# Side-chain swaps in a nanobody against a RelE/ParE toxin

The starting design is a nanobody (VHH) that lies across the helices of its target, with CDR3 reaching a neighbouring strand. The target is a RelE/ParE family toxin from a Bacillota type II toxin-antitoxin system. All structures and binding changes here are computed predictions, not observations.

Target: MGYKVESTRLAGQDLDEILNYMVKELGSPSAAVDFVDEVDSCYARLAEMPEMYEPCRDIRLKALGYRRAVIKNYVMIYKVVQSISTVFILRFFYGGRDYEKLL

Starting design: QLQLVESGGGLVQPGGSLRLSCEASGFAVSDAAFGWYRQAPGKQRELVAFILTAGTIAYADSVKGRFTISRDNAKNTVYLQMNSLRPEDTAIYYCAARYLRGGLFPIYWGKGTPVTVSS

The predicted pose of the binder on its target:
């Protein structure tokens, strides 16, 4: 019995923007497909081991229960809600950004 | 009740064609992003094509030029046209949708439709 993995509206929008960027600006639809495969694999791992990746280092984000996983050049922010056995995918950011200021 | 039902799989000779259908119920296909996935025996499920809500399309390198994803709003159906099929295309093919619901983007999966490419 694994955890349910659900994406928030903002995370869905972030992912769409990343995929559109890869296809349209980078001109690499194959990179976009590979990225979705990596995200799907990450979701599968989180369903089995929701706390396998590190808590965010920022004190405020850590207190909110936020965790981060690196996927290619991007960081996925998520939260585990144990009472309903659910992982919520909160955001995707480019890994070079100071994304903690955006949360 | 949100559902995805795949059909159109079967046995086909190398070089042949099949068209897979993914009929959606409970939401309009124009309101979702869709992916076609496949899983061969002993392998992990992999994405072969997607179409985003705004219409952006991409294909895996292994199927580019041979497969075409499309959306028919009138029939509320997403298709995967598979041409020039090869034995390595043998897999169970799944349709998946990301549809906004209650502020969430859950993934809905179909049951899968098997495709066998063999002499």
């Amino acid at each position: 019995m694994g955890y349910k993995v659900e994406s928030t509206r903002l995370a869905g929008q972030d992912l769409d923007e990343i995929l559109n960027y890869m296809v349209k600006e980078l001109g690499s639809p194959s990179a976009a497909v590979d990225f979705v495969d990596e995200v799907d694999s990450c979701y599968a791992r989180l369903a089995e081991m929701p706390e396998m990746y590190e808590p965010c280092r920022d004190i405020r984000l850590k207190a909110l229960g936020y965790r981060r996983a690196v996927i290619k050049n991007y960081v996925m922010i998520y939260k585990v809600v144990q009472s309903i056995s659910t992982v919520f995918i909160l955001r995707f950011f480019y890994g070079g950004r100071d994304y903690e200021k955006l949360l | 009740q949100l559902q995805l039902v795949e059909s159109g799989g079967g046995l086909v000779q190398p070089g042949g064609s099949l068209r897979l259908s993914c009929e959606a119920s409970g939401f309009a296909v124009s309101d979702a992003a869709f992916g076609w996935y496949r899983q061969a025996p002993g392998k992990q499920r992999e994405l072969v094509a997607f179409i985003l809500t705004a219409g952006t399309i991409a294909y895996a390198d292994s199927v580019k030029g041979r497969f075409t994803i499309s959306r028919d709003n009138a029939k509320n159906t997403v298709y995967l046209q598979m041409n020039s099929l090869r034995p390595e295309d043998t897999a169970i093919y799944y349709c998946a949708a990301r549809y906004l619901r209650g502020g969430l983007f859950p993934i809905y999966w179909g049951k899968g439709t098997p495709v066998t490419v063999s002499s």

Numbering is sequential along each chain and follows no antibody scheme. In the binder's CDR2, Phe50 rests on a hydrophobic patch formed by target Leu19, Ala32, Val33 and Val36, with binder Leu52, Thr56 and Ala58 alongside. In its framework, Leu47 covers target Val33 and Val36, and Tyr37 hydrogen-bonds to target Asp40. The CDR3 backbone pairs with that of target Ser7 and Arg9.

Each mutant alters the binder's parent sequence, meaning the best design so far.

## 1. Phe105→Trp

In CDR3, Phe105 makes a backbone hydrogen bond with target Ser7 and lies against Ser7 and Gly12. The mutant's predicted affinity is similar to that of the parent sequence, which stays. Tryptophan keeps the bond and meets target Arg9 and Gly12, but binder Leu104 and Ile107 lose packing, perhaps cancelling any benefit.

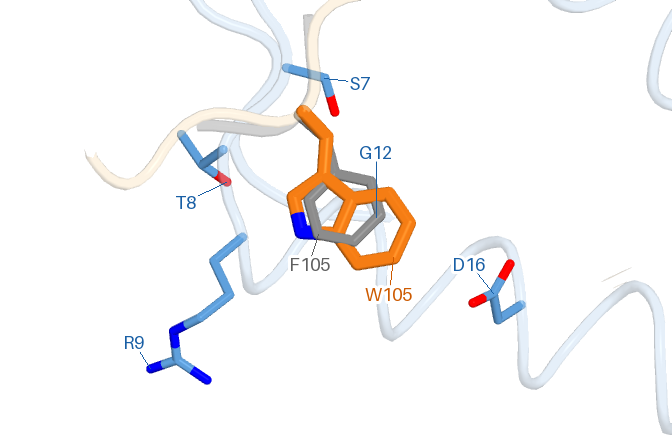
Phe105→Trp near target Ser7, Arg9 and Gly12, with the old side chain gray, the new one orange and target residues blue. Only one of the repeated predictions is pictured each time, with dashes for its possible hydrogen bonds; the text goes by what most predictions agree on, which may be fewer bonds.

## 2. Tyr59→Ala

Tyr59, in CDR2, only grazes target Pro29 and Val33. One would expect this mutant to bind more tightly than the parent sequence, and it is carried forward. Alanine brushes the same residues and target Ser30. Such faint contacts explain little, though the ring may have hindered a close approach.

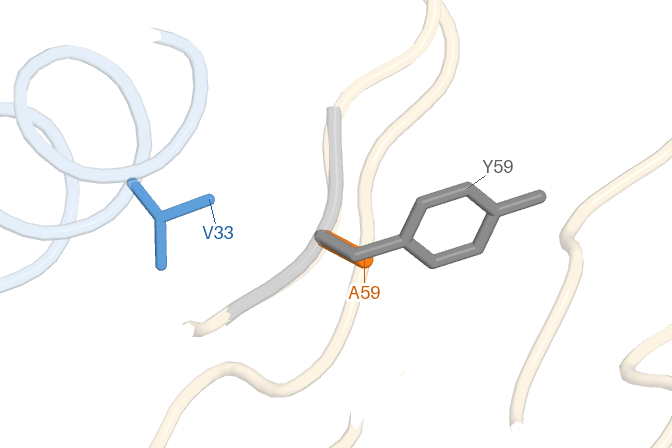
Tyr59→Ala beside target Val33.

## 3. Ala58→Tyr

Ala58, in CDR2, sits against target Pro29. Given tyrosine here, the binder is predicted to bind worse, so alanine stays. Tyrosine still meets Pro29, but the nanobody docks differently, suggesting that the original arrangement has no room for a ring.

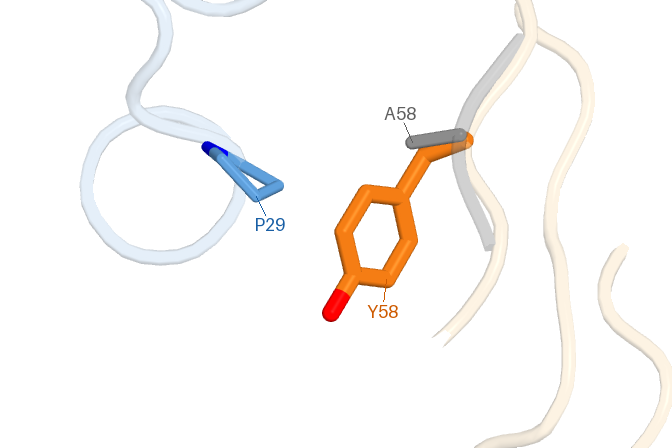
Ala58→Tyr beside target Pro29, with the old binder laid onto the new pose.

## 4. Ala59→Leu

Ala59 lightly touches target Pro29, Ser30 and Val33. Computed binding strength seems lower than for the parent sequence, and the swap is dropped. Leucine grazes only Val33, although binder Leu52 gains contact with target Asn20. A bulky hydrophobic group may fit this edge poorly.

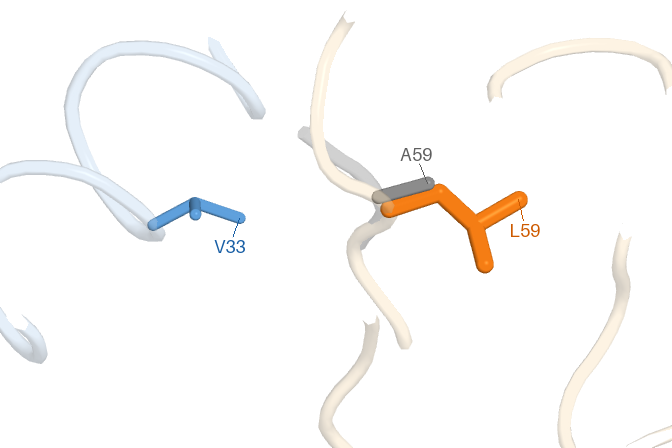
Ala59→Leu beside target Val33.

## 5. Phe105→His

Phe105 bonds to the backbone of target Ser7 and rests on target Gly12. Predicted affinity is similar, so the parent sequence stands. Histidine keeps only the backbone bond. Elsewhere the binder loses contacts with target Arg9 and gains others with Glu6, Asp16 and Asn20, possibly an even trade.

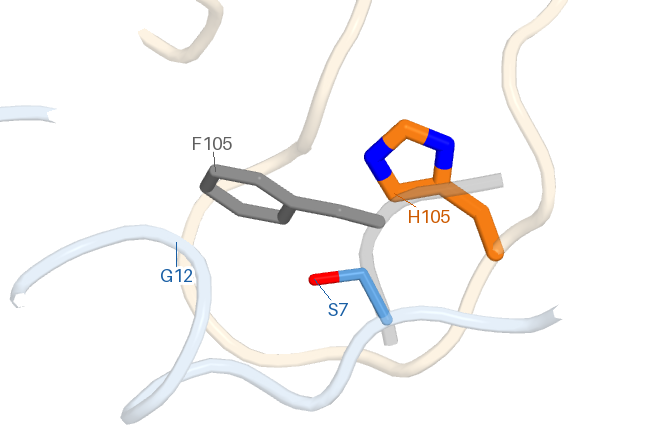
Phe105→His near target Ser7 and Gly12.

## 6. Thr56→Asn

Thr56, in CDR2, hydrogen-bonds to target Asn20 and nestles against Val23 and Lys24 on the same helix. One would expect the mutant to bind far more weakly, and threonine stays. Asparagine keeps the hydrogen bond but loses Val23, while CDR3 loses contacts with target Arg9. Threonine's methyl group probably supplies packing that an amide cannot.

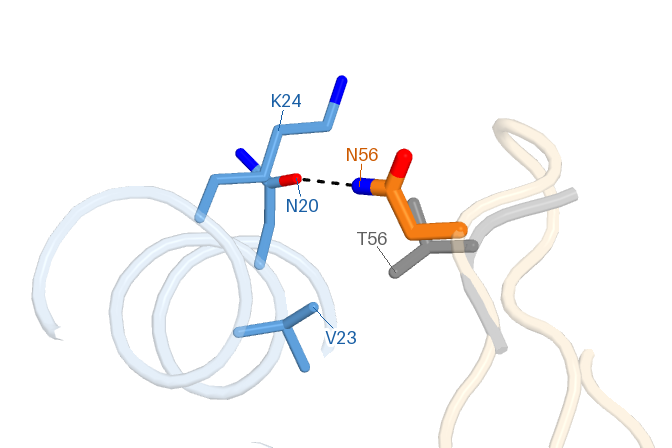
Thr56→Asn with target Asn20, Val23 and Lys24.

## 7. Thr56→Tyr

The same threonine, spanning target Asn20, Val23 and Lys24, now becomes aromatic. With tyrosine, the binder is predicted to bind far worse, and the swap is discarded. The ring touches Asn20 and Lys24 but loses the hydrogen bond and Val23. Its bulk apparently displaces the nanobody: the pose shifts, binder Tyr37 loses its hydrogen bond and Leu47 its packing.

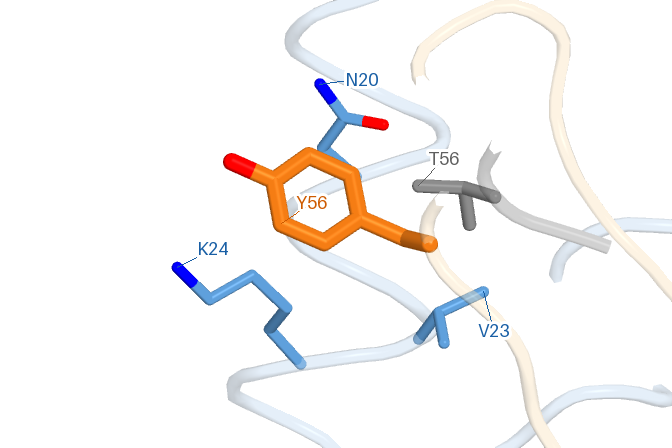
Thr56→Tyr with target Asn20, Val23 and Lys24.

## 8. Ala58→Ile

Ala58 offers just a methyl group to target Pro29. Modelled binding strength seems far lower with isoleucine, so the parent sequence stays. Isoleucine additionally reaches target Val23 and Ala32, but binder Phe50 comes away from target Ala32 and Val33, among other rearrangements. The new contacts probably come at the expense of a more valuable neighbour.

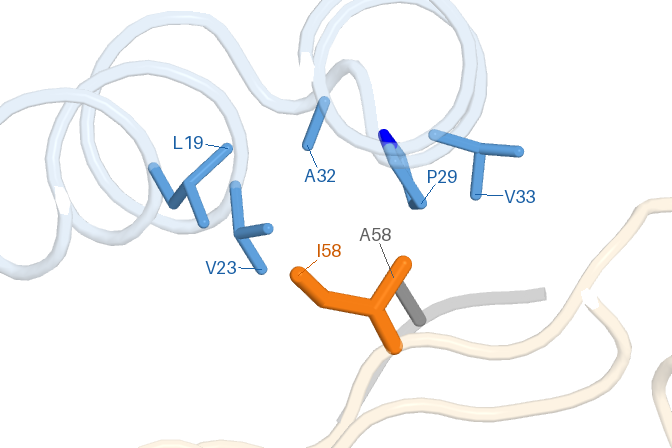
Ala58→Ile among target Val23, Pro29, Ala32 and Val33.

## 9. Ala54→Asn

Ala54, in CDR2, has no lasting contact with the target. The mutant's predicted affinity is higher, and it becomes the parent sequence. Asparagine hydrogen-bonds to target Asn20, and binder Leu52 settles against that residue too. The amide likely helps by reaching a polar partner that alanine cannot use.

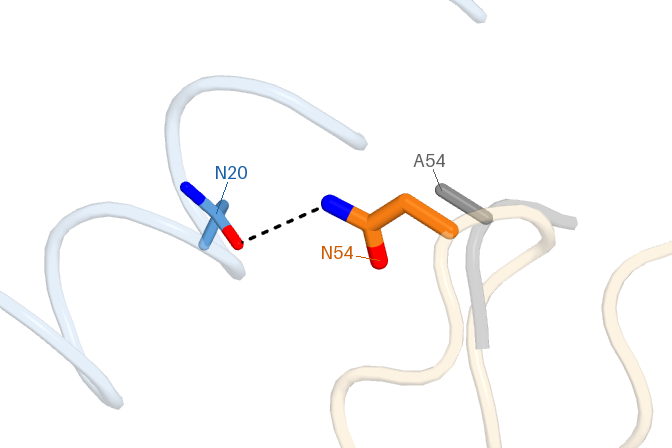
Ala54→Asn beside target Asn20.

## 10. Ala58→Tyr

Ala58 still rests on target Pro29, now in a binder carrying Asn54. One would expect this mutant to bind far more weakly than the parent sequence, which is retained. No reliable docking emerges, so there are no contacts to interpret, though crowding is again plausible.

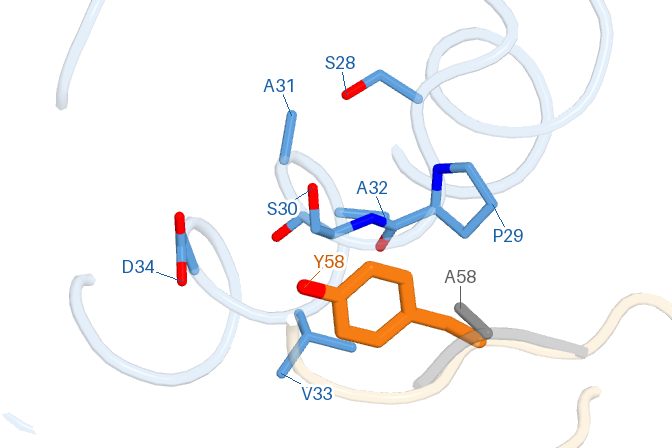
Ala58→Tyr laid onto the earlier design's pose, near target Ser28 through Asp34.

## 11. Pro106→Ser

Pro106, in CDR3, makes no consistent target contact. Given serine, the binder is predicted to bind better, and the swap is kept. Serine merely brushes target Glu6, and binder Leu52 loses contact with target Asn20. These contacts do not explain the gain; removing proline's ring may let the loop relax.

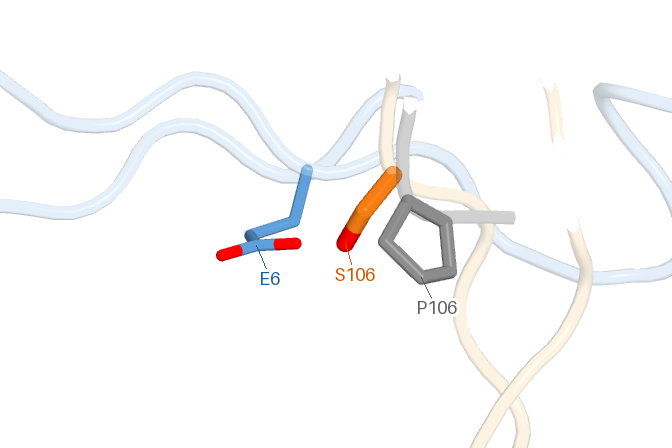
Pro106→Ser near target Glu6.

## 12. Gly103→Ala

Gly103, in CDR3, skims target Ser7, Thr8 and Arg9. Computed binding strength seems level with the parent sequence, so glycine stays. Alanine makes a backbone hydrogen bond with Arg9, but glycine does so in the starting design too, so the methyl group probably adds little.

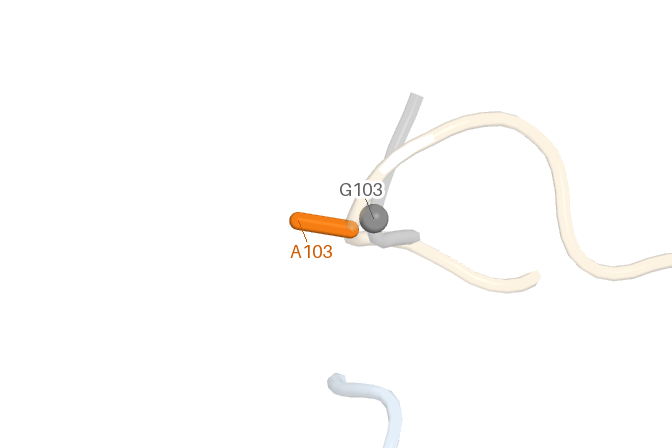
Gly103→Ala, with no target residue close enough to draw.

## 13. Ala59→Lys

Ala59 lies just within reach of target Pro29, Ser30 and Val33. Predicted affinity with lysine is similar, and alanine stays. Lysine preserves these light touches, although binder Asp61 loses its packing against Ser30. A slender, flexible chain may adapt where leucine and tyrosine cannot.

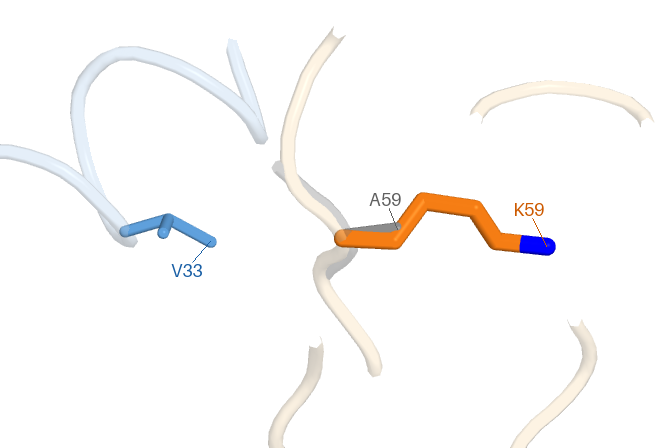
Ala59→Lys beside target Val33.

## 14. Leu100→Phe

Leu100, in CDR3, leans on target Arg9. One would expect the mutant to bind about as tightly as the parent sequence, which stands. Phenylalanine makes the same contact, suggesting that either hydrophobic group can lie along the arginine.

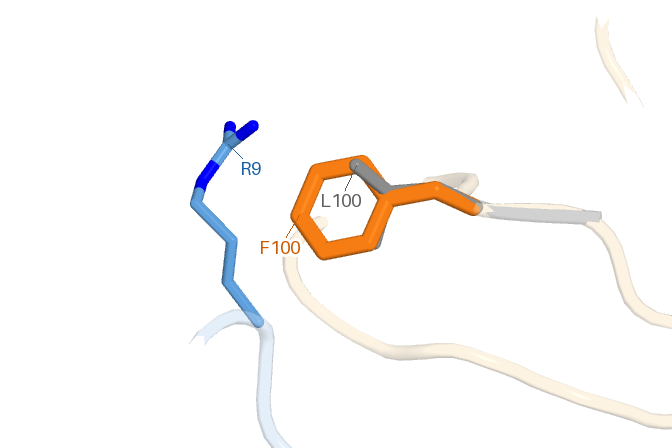
Leu100→Phe beside target Arg9.

## 15. Gly103→Asp

Gly103 has only glancing contact with target Ser7, Thr8 and Arg9. Given aspartate, the binder is predicted to bind much as before, and glycine remains. Aspartate forms a backbone hydrogen bond and a salt bridge with Arg9. The cost of stripping water from the charges may offset their attraction.

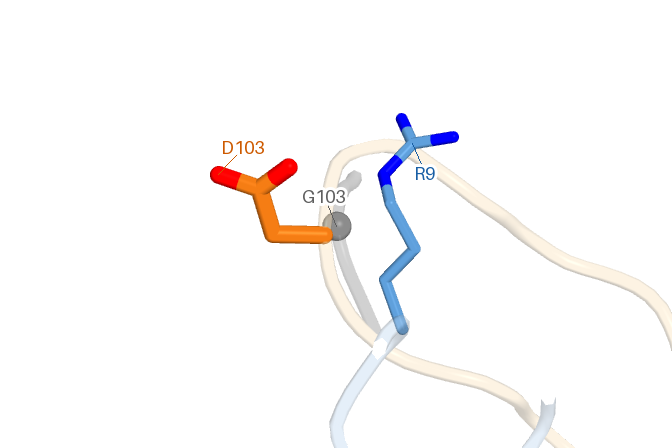
Gly103→Asp beside target Arg9.

## 16. Ala58→Pro

This swap replaces the alanine that abuts target Pro29. Modelled binding strength seems far lower, so the parent sequence is kept. The mutant cannot be placed on the target with confidence. Proline restricts the backbone and lacks an amide hydrogen, which could distort this end of CDR2.

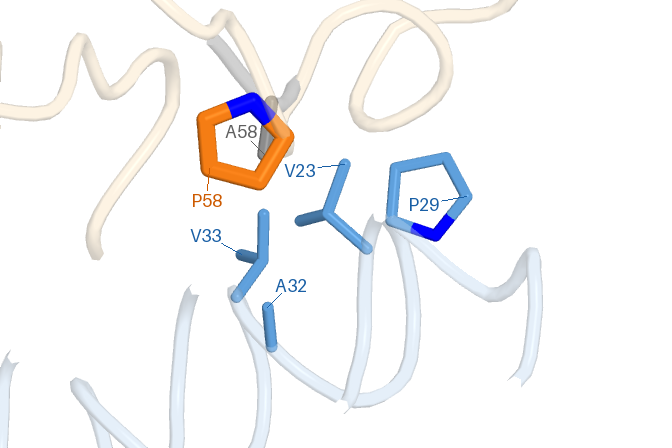
Ala58→Pro with target Val23, Pro29, Ala32 and Val33.

## 17. Phe105→Gln

Phe105 now touches target Arg9 and Gly12, besides its backbone bond to Ser7. The mutant's predicted affinity is similar, and phenylalanine stays. Glutamine gives up that packing, and binder Leu104 leaves target Thr8, yet the bond persists. This position appears to work mainly through its backbone.

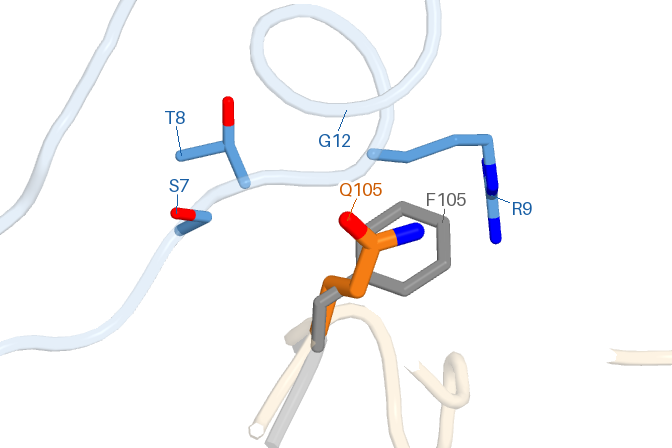
Phe105→Gln near target Ser7, Thr8, Arg9 and Gly12.

## 18. Thr56→Leu

Thr56 now hydrogen-bonds to target Asn20 and Lys24 while pressing on Val23 and Lys24. One would expect this mutant to bind about as tightly as the parent sequence, which is unchanged. Leucine loses the hydrogen bonds but covers target Leu19, Asn20, Val23 and Lys24. Nonpolar contact apparently compensates; unlike asparagine and tyrosine, leucine keeps hold of Val23.

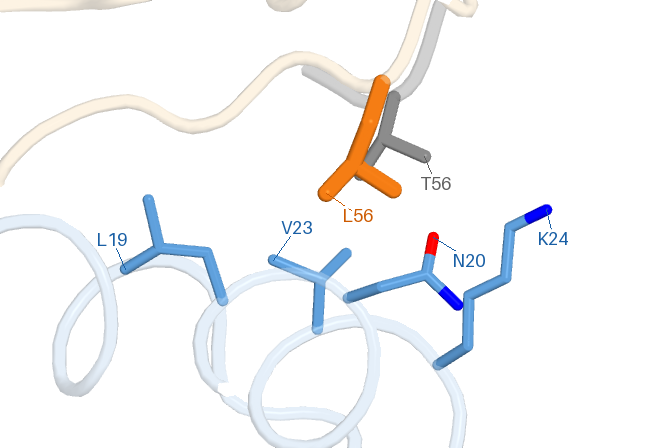
Thr56→Leu with target Leu19, Asn20, Val23 and Lys24.

## 19. Ala58→Met

Ala58, against target Pro29, is exchanged for a long, flexible residue. With methionine, the binder is predicted to bind worse, and alanine stays. Methionine spreads over target Val23, Pro29, Ala32 and Val33, while binder Phe50 loses target Leu19, Ala32 and Val33. As with isoleucine, the side chains seem to compete for one patch.

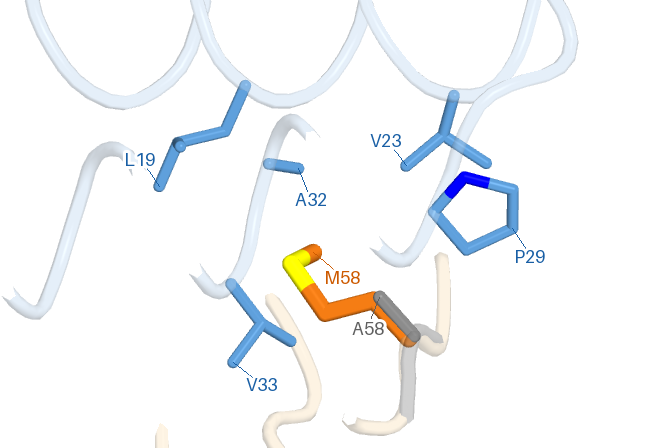
Ala58→Met among target Leu19, Val23, Pro29, Ala32 and Val33.

## What this target wants from a binder

The best design is mutant 11, which carries Ala54→Asn/Tyr59→Ala/Pro106→Ser. It is predicted to bind far better than the starting design, with a confidently modelled interface.

Final design: QLQLVESGGGLVQPGGSLRLSCEASGFAVSDAAFGWYRQAPGKQRELVAFILTNGTIAAADSVKGRFTISRDNAKNTVYLQMNSLRPEDTAIYYCAARYLRGGLFSIYWGKGTPVTVSS

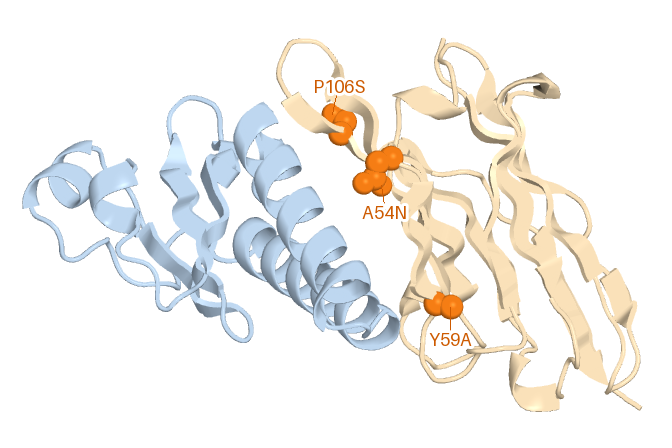
The final complex, with the target pale blue, the binder pale orange and side chains that differ from the start as orange spheres.

The predictions favor a hydrophobic centre, with binder Leu47, Phe50 and Leu52 covering target Leu19, Ala32, Val33 and Val36. Around it, binder Tyr37 and Asp61 hydrogen-bond to target Asp40 and Ser30 respectively, and binder Arg98 forms a salt bridge with target Asp16. Binder Leu104 covers target Glu6, Thr8 and Phe88. None of these binder positions is swapped, so their roles are inferred from the structures alone.

In CDR2, the predictions favor asparagine at 54 to hydrogen-bond with target Asn20, threonine or leucine at 56 to reach target Val23, and the small side chain of alanine at 58. Position 59 prefers alanine or lysine to bulky hydrophobic groups. In CDR3, serine is favored over proline at 106, while 100, 103 and 105 tolerate every swap tried, with 105 always keeping its backbone bond to target Ser7.

The predictions argue against larger residues or proline at binder position 58, asparagine or tyrosine at 56, and tyrosine or leucine at 59. Added contacts do not guarantee better predicted binding, especially when they draw the binder's Phe50 off its patch.